# A minibinder against a Rhodobacterales Fido domain-containing protein

Target sequence: MPRFEPLSELKDTRFLNREDVDFFHEEILNPGQILGYKCLPDLLGAIGRPVNALYYDPDCDLVKVAAYYWHGISTSHGYIDGNKRTGFVSATNFLLMNGISFEAPDHAVGRMIEKLFENNTAEGDHFDLDVLENILRRHCHWS

Starting binder, 76 residues: DDIYNEFKRIFFRAQIIFLTSDFSSDKALKKLFKKLQKAFQEFLKSPKNDKKLVEKLTRLFEEFENLYQKRLKKRQ

Modelled complex:
Amino acid sequence: MPRFEPLSELKDTRFLNREDVDFFHEEILNPGQILGYKCLPDLLGAIGRPVNALYYDPDCDLVKVAAYYWHGISTSHGYIDGNKRTGFVSATNFLLMNGISFEAPDHAVGRMIEKLFENNTAEGDHFDLDVLENILRRHCHWS
Amino acid sequence: DDIYNEFKRIFFRAQIIFLTSDFSSDKALKKLFKKLQKAFQEFLKSPKNDKKLVEKLTRLFEEFENLYQKRLKKRQ
Repeated sequence: MPRFEPLSELKDTRFLNREDVDFFHEEILNPGQILGYKCLPDLLGAIGRPVNALYYDPDCDLVKVAAYYWHGISTSHGYIDGNKRTGFVSATNFLLMNGISFEAPDHAVGRMIEKLFENNTAEGDHFDLDVLENILRRHCHWS
Repeated sequence: DDIYNEFKRIFFRAQIIFLTSDFSSDKALKKLFKKLQKAFQEFLKSPKNDKKLVEKLTRLFEEFENLYQKRLKKRQ
């Protein structure tokens, strides 16, 4: 099983900016959903947290950073619609940009993600960061 | 860099299509996506404005979109 190096030992980590995340939001909206911000400061906080991991989580690796993107964006009130899907796409695109593939080899991974969101569709339900991290670790490989 | 941002967006769109579509198990579409991913990683490591690599990425993206559109039409 490949090991992931701590973020502090990597030299050229490519982080997402707000424009990248806005692009994901625009691309993943379903018909009838509303494009745009609900609370821009929440979104900016969610996007900033993974970058801050360099300073506050010394054992953090790229998969943990991706989990921060997924969790932070999904649980924020940053966009009017599509926060959870934007979070997932942000995490996987962050990893891919840094040379780590997220494999969805069959409908099994797609069903897992749909089931996770279905089980968390009630208001007040929250994604657990450790759960999201574990999903990413099971399905990510160096490209 | 405008060229870097252009190809980043192209690559992101291809990944979003592949991950969110019912075609994730399609062998041909998966093969094209892996070629795109490899070409993009080469682009990240190469000197800026490598004309041949830019042309390769553009062609591979067009092939991916064309195949994806064919798959969408078959479902109708």

The site on this Fido domain-containing protein is mostly helical. Target residues Phe23, Phe24, Val89, Leu96 and Met97 form a hydrophobic surface, interrupted by polar Thr92 and Asn93 and bordered by charged Arg14, Asp20, Glu27 and Glu103. The binder meets it with helices 1 and 2.

All structures and effects on binding described here are computed, not measured. Each candidate mutates the binder and is compared with the current lead, initially the starting design.

## Q15N

Under Q15N, predicted binding is essentially unaffected. In helix 1, Gln15 hydrogen-bonds to target Asn93 and the backbone of Thr92, and rests against Leu96. The shorter asparagine keeps the amide and reaches the same partners, which may explain the tie. The lead is unchanged.

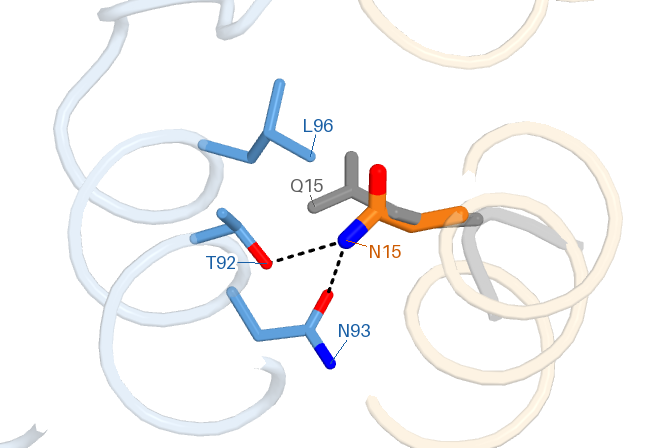
Q15N beside target Thr92, Asn93 and Leu96, with the old side chain gray, the new one orange and target residues blue. Each close-up shows one of several predicted models, with close polar atoms joined by dashes; the text goes by what most predictions agree on, which may be fewer bonds.

## F12H, S24F and Q37T

Together, F12H, S24F and Q37T are predicted to impair binding severely. In helix 1, Phe12 spans target Asp20, Phe23, Phe24, Asn93 and Met97. The smaller histidine hydrogen-bonds to Asn93 but loses Asp20 and Phe23. In helix 2, Thr37 gives up glutamine's hydrogen bonds to target Ser101 and Ser143. These losses may outweigh a new contact between the binder's loop residue Phe24 and target His107. None is kept.

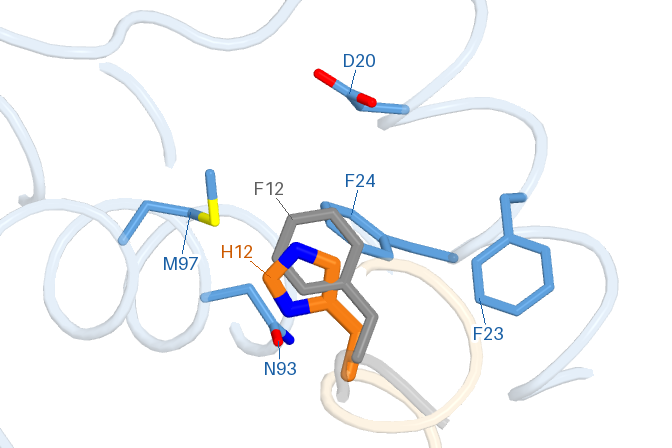
F12H with target Asp20, Phe23, Phe24, Asn93 and Met97.

## K8H

In short, the prediction for K8H is far worse. Lys8, in helix 1, forms a salt bridge with target Asp20 and lies against Met97. Histidine, shorter and mostly uncharged, probably cannot fill that role, though the candidate's placement is too uncertain to assign contacts. Lys8 stays.

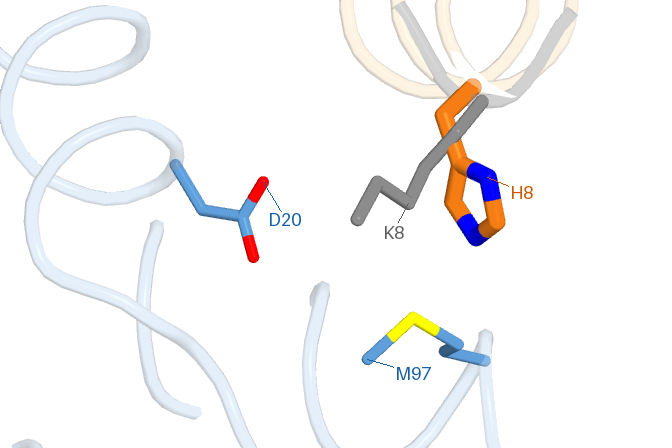
K8H laid onto the current lead's pose, near target Asp20 and Met97.

## S24L and K30I

The S24L/K30I variant is expected to bind less well. Leu24, in a binder loop, settles against target Ala104, while Ile30 in helix 2 loses lysine's salt bridge to target Glu103. The added hydrophobic contact may not repay the lost charge pair, and both mutations are dropped.

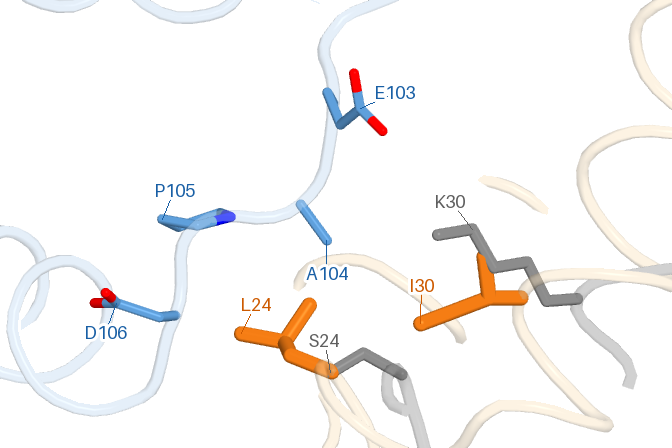
S24L and K30I with target Glu103, Ala104, Pro105 and Asp106.

## F12A and I16H

Under F12A and I16H, modelled binding is far worse, and no reliable placement emerges. Alanine removes the central ring of helix 1, while histidine brings polarity where Ile16 met target Phe24, Glu27 and Val89. Either could disrupt the hydrophobic center of the interface. The lead stands.

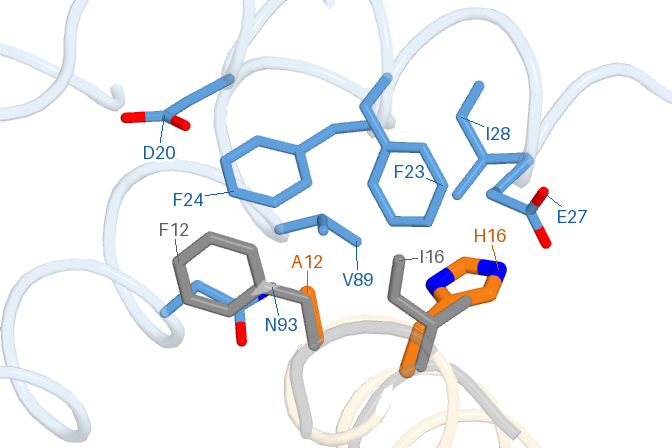
F12A and I16H laid onto the current lead's pose, near target Phe23, Phe24, Glu27 and Val89.

## F12Y and Q15N

F12Y with Q15N is predicted to improve binding. Tyr12 preserves phenylalanine's contacts, and its hydroxyl allows a hydrogen bond to target Asp20. Asn15 again bonds to target Thr92 and Asn93. Since Q15N alone is neutral, the tyrosine probably supplies the gain. This candidate becomes the current lead.

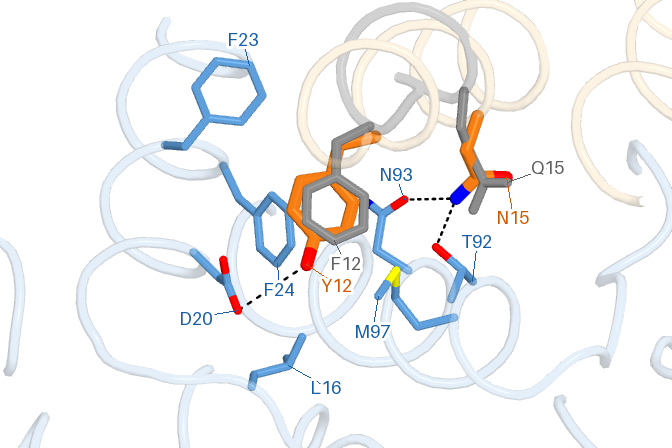
F12Y and Q15N with target Asp20, Phe23, Phe24, Thr92 and Asn93.

## R13D

In a word, the prediction for R13D is worse. Arg13, in helix 1, pairs with target Glu27. Aspartate touches target Phe23 but puts a negative charge beside that glutamate, so repulsion is a likely cause. The bond from binder Tyr12 to target Asp20 also disappears. Arg13 stays.

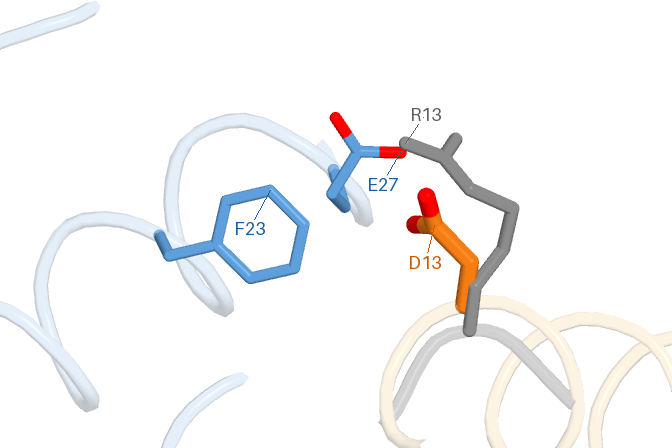
R13D with target Phe23 and Glu27.

## S21P

The S21P variant is expected to bind better. Ser21, in the loop after helix 1, has no lasting partner, whereas proline rests against target Glu114. Its ring may both extend the interface and stiffen the loop. S21P joins the current lead.

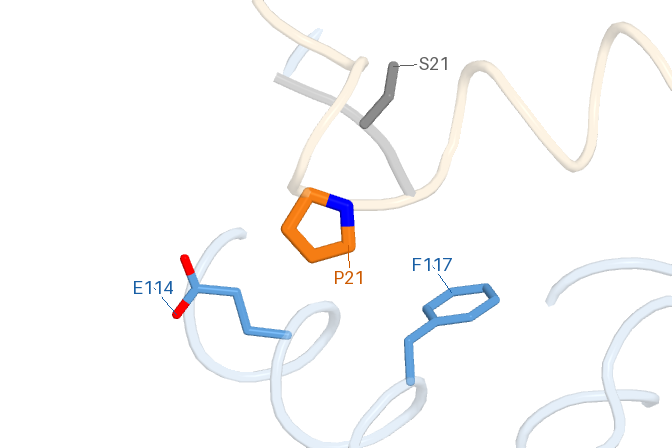
S21P with target Glu114 and Phe117.

## Y4F, Y12W and F40W

Under Y4F, Y12W and F40W, computed binding is worse. In helix 1, Phe4 still touches target Arg14 but lacks the hydrogen-bonding hydroxyl. Trp12 reaches target Leu16 and trades the Asp20 hydrogen bond for one to the Asn93 backbone. In helix 2, Trp40 only grazes target Met97, where Phe40 sat closely. Lost hydroxyls and added bulk are both plausible causes. None is kept.

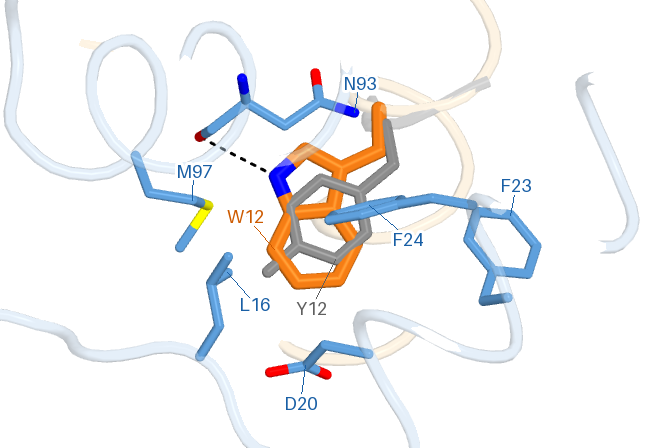
Y12W with target Leu16, Asp20, Phe23, Phe24, Asn93 and Met97.

## F11L, K34S and Q37K

Together, F11L, K34S and Q37K are predicted to improve binding. Leu11, in helix 1, keeps target Leu96 but loses Met97. In helix 2, Ser34 gives up a salt bridge to target Glu103, and Lys37 retains target Leu96 and Ser101 but not Ser143. These losses do not explain the gain, though new contacts from binder Tyr4 to target Met97 and binder Leu19 to target Val89 suggest that helix 1 seats better. All three enter the current lead.

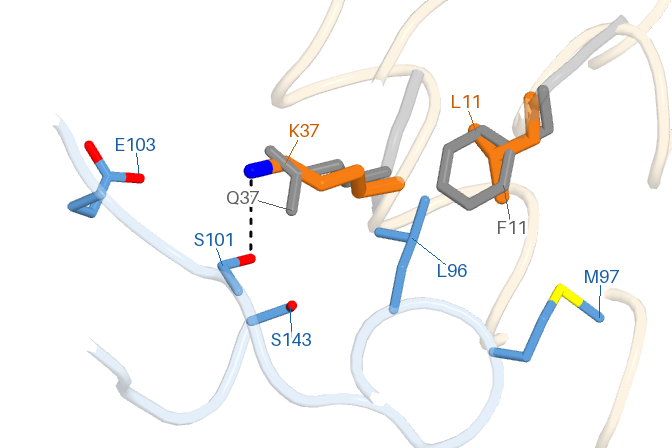
Q37K and F11L with target Leu96, Met97, Ser101 and Ser143.

## L44K and P47G

The computed verdict on L44K with P47G is worse. Leu44, in helix 2, lies against target Arg14. Lysine bonds to the backbone of target Met97 but probably repels that arginine, and binder Gln41 loses its bond to the target Leu96 backbone. Loop position 47 has no stable target contact either way. The lead stands.

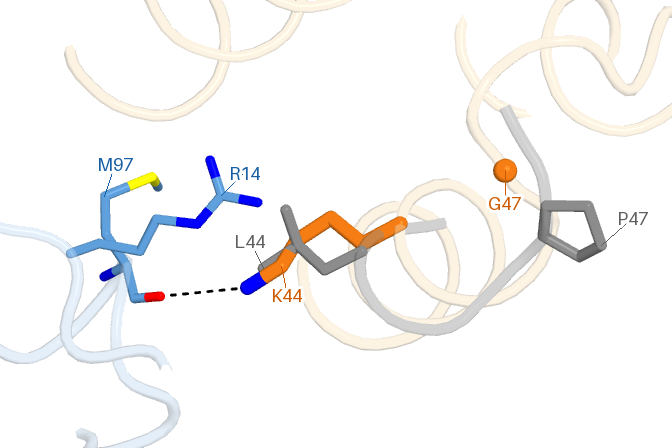
L44K and P47G with target Arg14 and Met97.

## I16S and K30R

The I16S/K30R variant is expected to bind less well. Small, polar Ser16 abandons isoleucine's contacts with target Phe24, Glu27, Ile28 and Val89, and binder Asn15, Leu19 and Pro21 also lose some packing. Arg30 forms a salt bridge with target Glu103, apparently too little to compensate. Neither is kept.

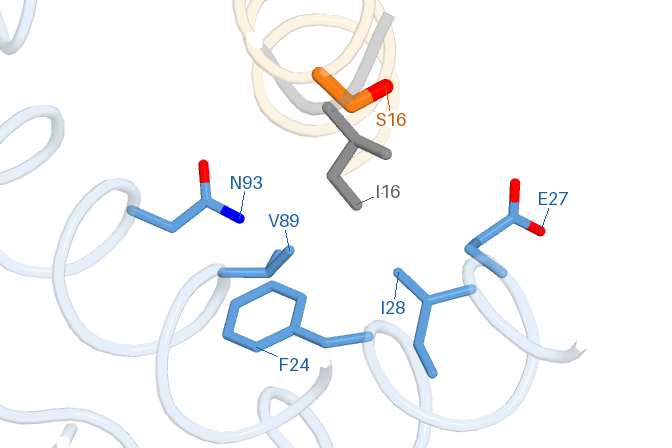
I16S with target Phe24, Glu27, Ile28 and Val89.

## R9E, R13Q and L19M

Under R9E, R13Q and L19M, predicted binding is far worse. In the lead's helix 1, both arginines touch target Phe23, and Leu19 nestles among target Phe88, Val89, Thr92, Phe102 and Phe117. Making this helix more negative near an acidic target edge may be costly, but the candidate cannot be placed reliably and no mutation can be singled out. All are dropped.

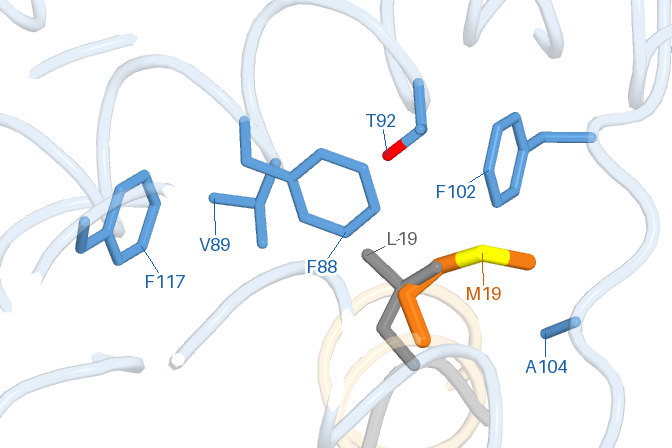
L19M with target Phe88, Val89, Thr92, Phe102 and Phe117.

## R9K, E42L and E55K

R9K, E42L and E55K together make little difference to predicted binding. Lys9 lies against target Phe23 as arginine does, presumably through its similar hydrocarbon stem. Positions 42 in helix 2 and 55 in helix 3 do not steadily engage the target. The lead is unchanged.

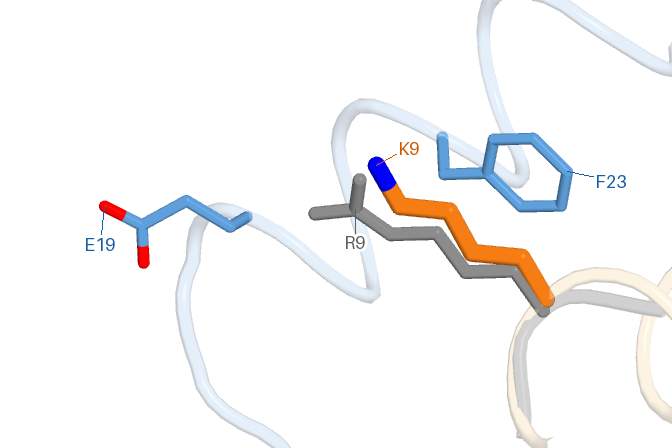
R9K with target Glu19 and Phe23.

## A39V and L72K

In a word, the prediction for A39V with L72K is neutral. Neither position, in helices 2 and 3 respectively, holds a target contact before or after, which fits the result. Neither mutation is carried forward.

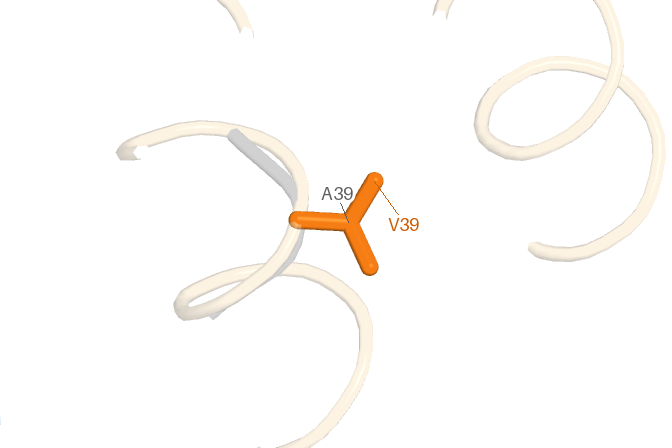
A39V, with no target residue close enough to draw.

## R9L and T20N

The R9L/T20N variant is expected to bind better. Leu9 offers target Phe23 a fully nonpolar partner, while loop residue Asn20 has less contact with target Phe117 than threonine had. Binder Gln41 gains target Gly99, and binder Leu19 loses target Val89. The leucine's chemistry is a plausible reason, but neither mutation is tested alone. Both join the current lead.

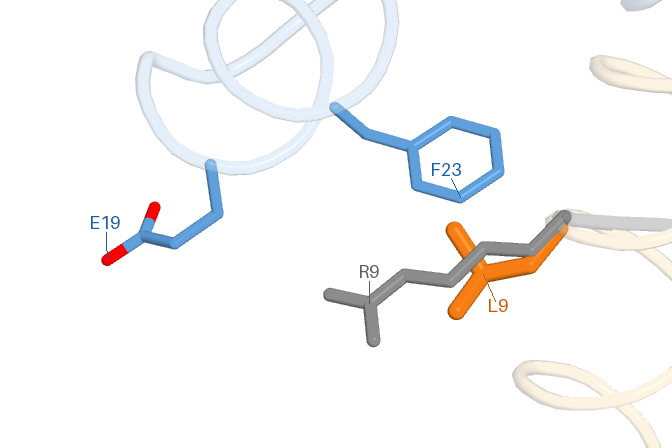
R9L with target Glu19 and Phe23.

## L19Y

Under L19Y, modelled binding is about the same. At the end of helix 1, tyrosine hydrogen-bonds to target Thr92 and reaches Val89, Ile113 and Phe117, but leaves Phe102. Packing is also lost between binder Asn15 and target Asn93, and between binder Ile16 and target Phe24. Gains and losses appear to cancel, and Leu19 stays.

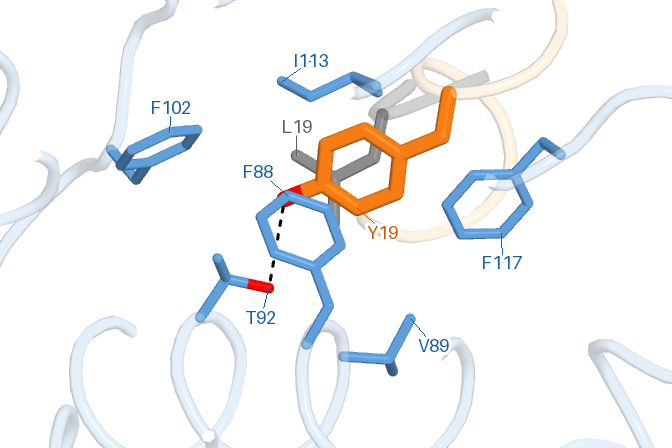
L19Y with target Phe88, Val89, Thr92, Phe102, Ile113 and Phe117.

## L9K, L32I and K48V

Together, L9K, L32I and K48V are predicted to impair binding severely. Lys9 still touches target Phe23, and neither position 32 in helix 2 nor loop position 48 has a steady target partner. Yet the binder shifts: its Tyr12 and Asn15 lose hydrogen bonds to target Asp20 and Thr92, and its Lys56 approaches the like-charged target Arg14. The shift probably accounts for the loss, but contacts at the mutated positions do not explain it. None is kept.

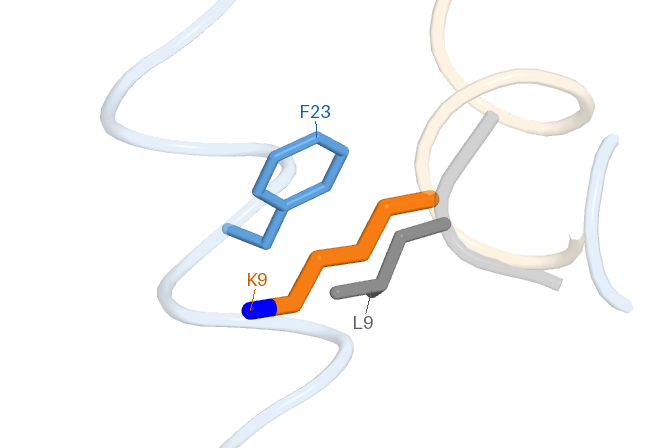
L9K with target Phe23.

## The final design

The best design overall is the R9L/T20N candidate, which also carries F11L, F12Y, Q15N, S21P, K34S and Q37K. It is predicted to bind far better than the start, with a confidently modelled interface.

Final sequence: DDIYNEFKLILYRANIIFLNPDFSSDKALKKLFSKLKKAFQEFLKSPKNDKKLVEKLTRLFEEFENLYQKRLKKRQ

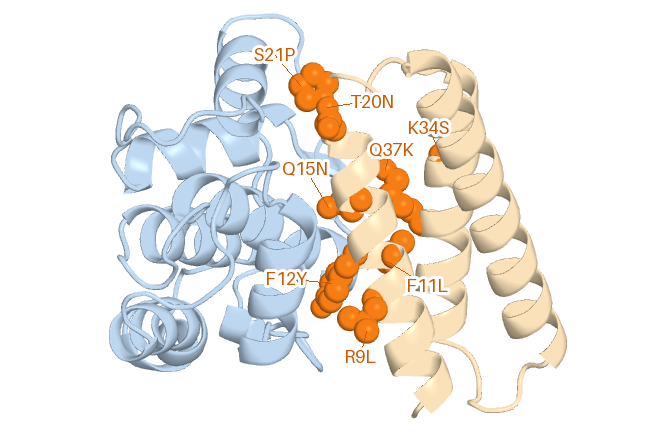
The final complex, with the target pale blue, the binder pale orange and side chains that differ from the start as orange spheres.

## What this target wants from a binder

The predictions favor an interface carried by helix 1. At its center, Tyr12 covers target Phe23, Phe24 and Met97 while hydrogen-bonding to Asp20. Hydrophobic side chains at binder positions 9, 11, 16 and 19 cover the surrounding surface, with tyrosine tolerated at 19. Either amide at binder position 15 suits target Thr92 and Asn93, and proline at 21 extends the contact to target Ile113, Glu114 and Phe117.

At the edges, the predictions favor positive charges at binder positions 8, 13 and, less certainly, 30, facing target Asp20, Glu27 and Glu103. Uncharged Tyr4 and Leu44 on the binder suit target Arg14, while helix 2 sets Lys37, Phe40 and Gln41 against the stretch from target Leu96 to Ser101.

The predictions most clearly disfavor histidine at binder position 8 and an acid at 13. Combined mutations also argue against small or polar replacements for Ile16, against alanine, histidine or tryptophan at 12, and against positive charge beside target Arg14.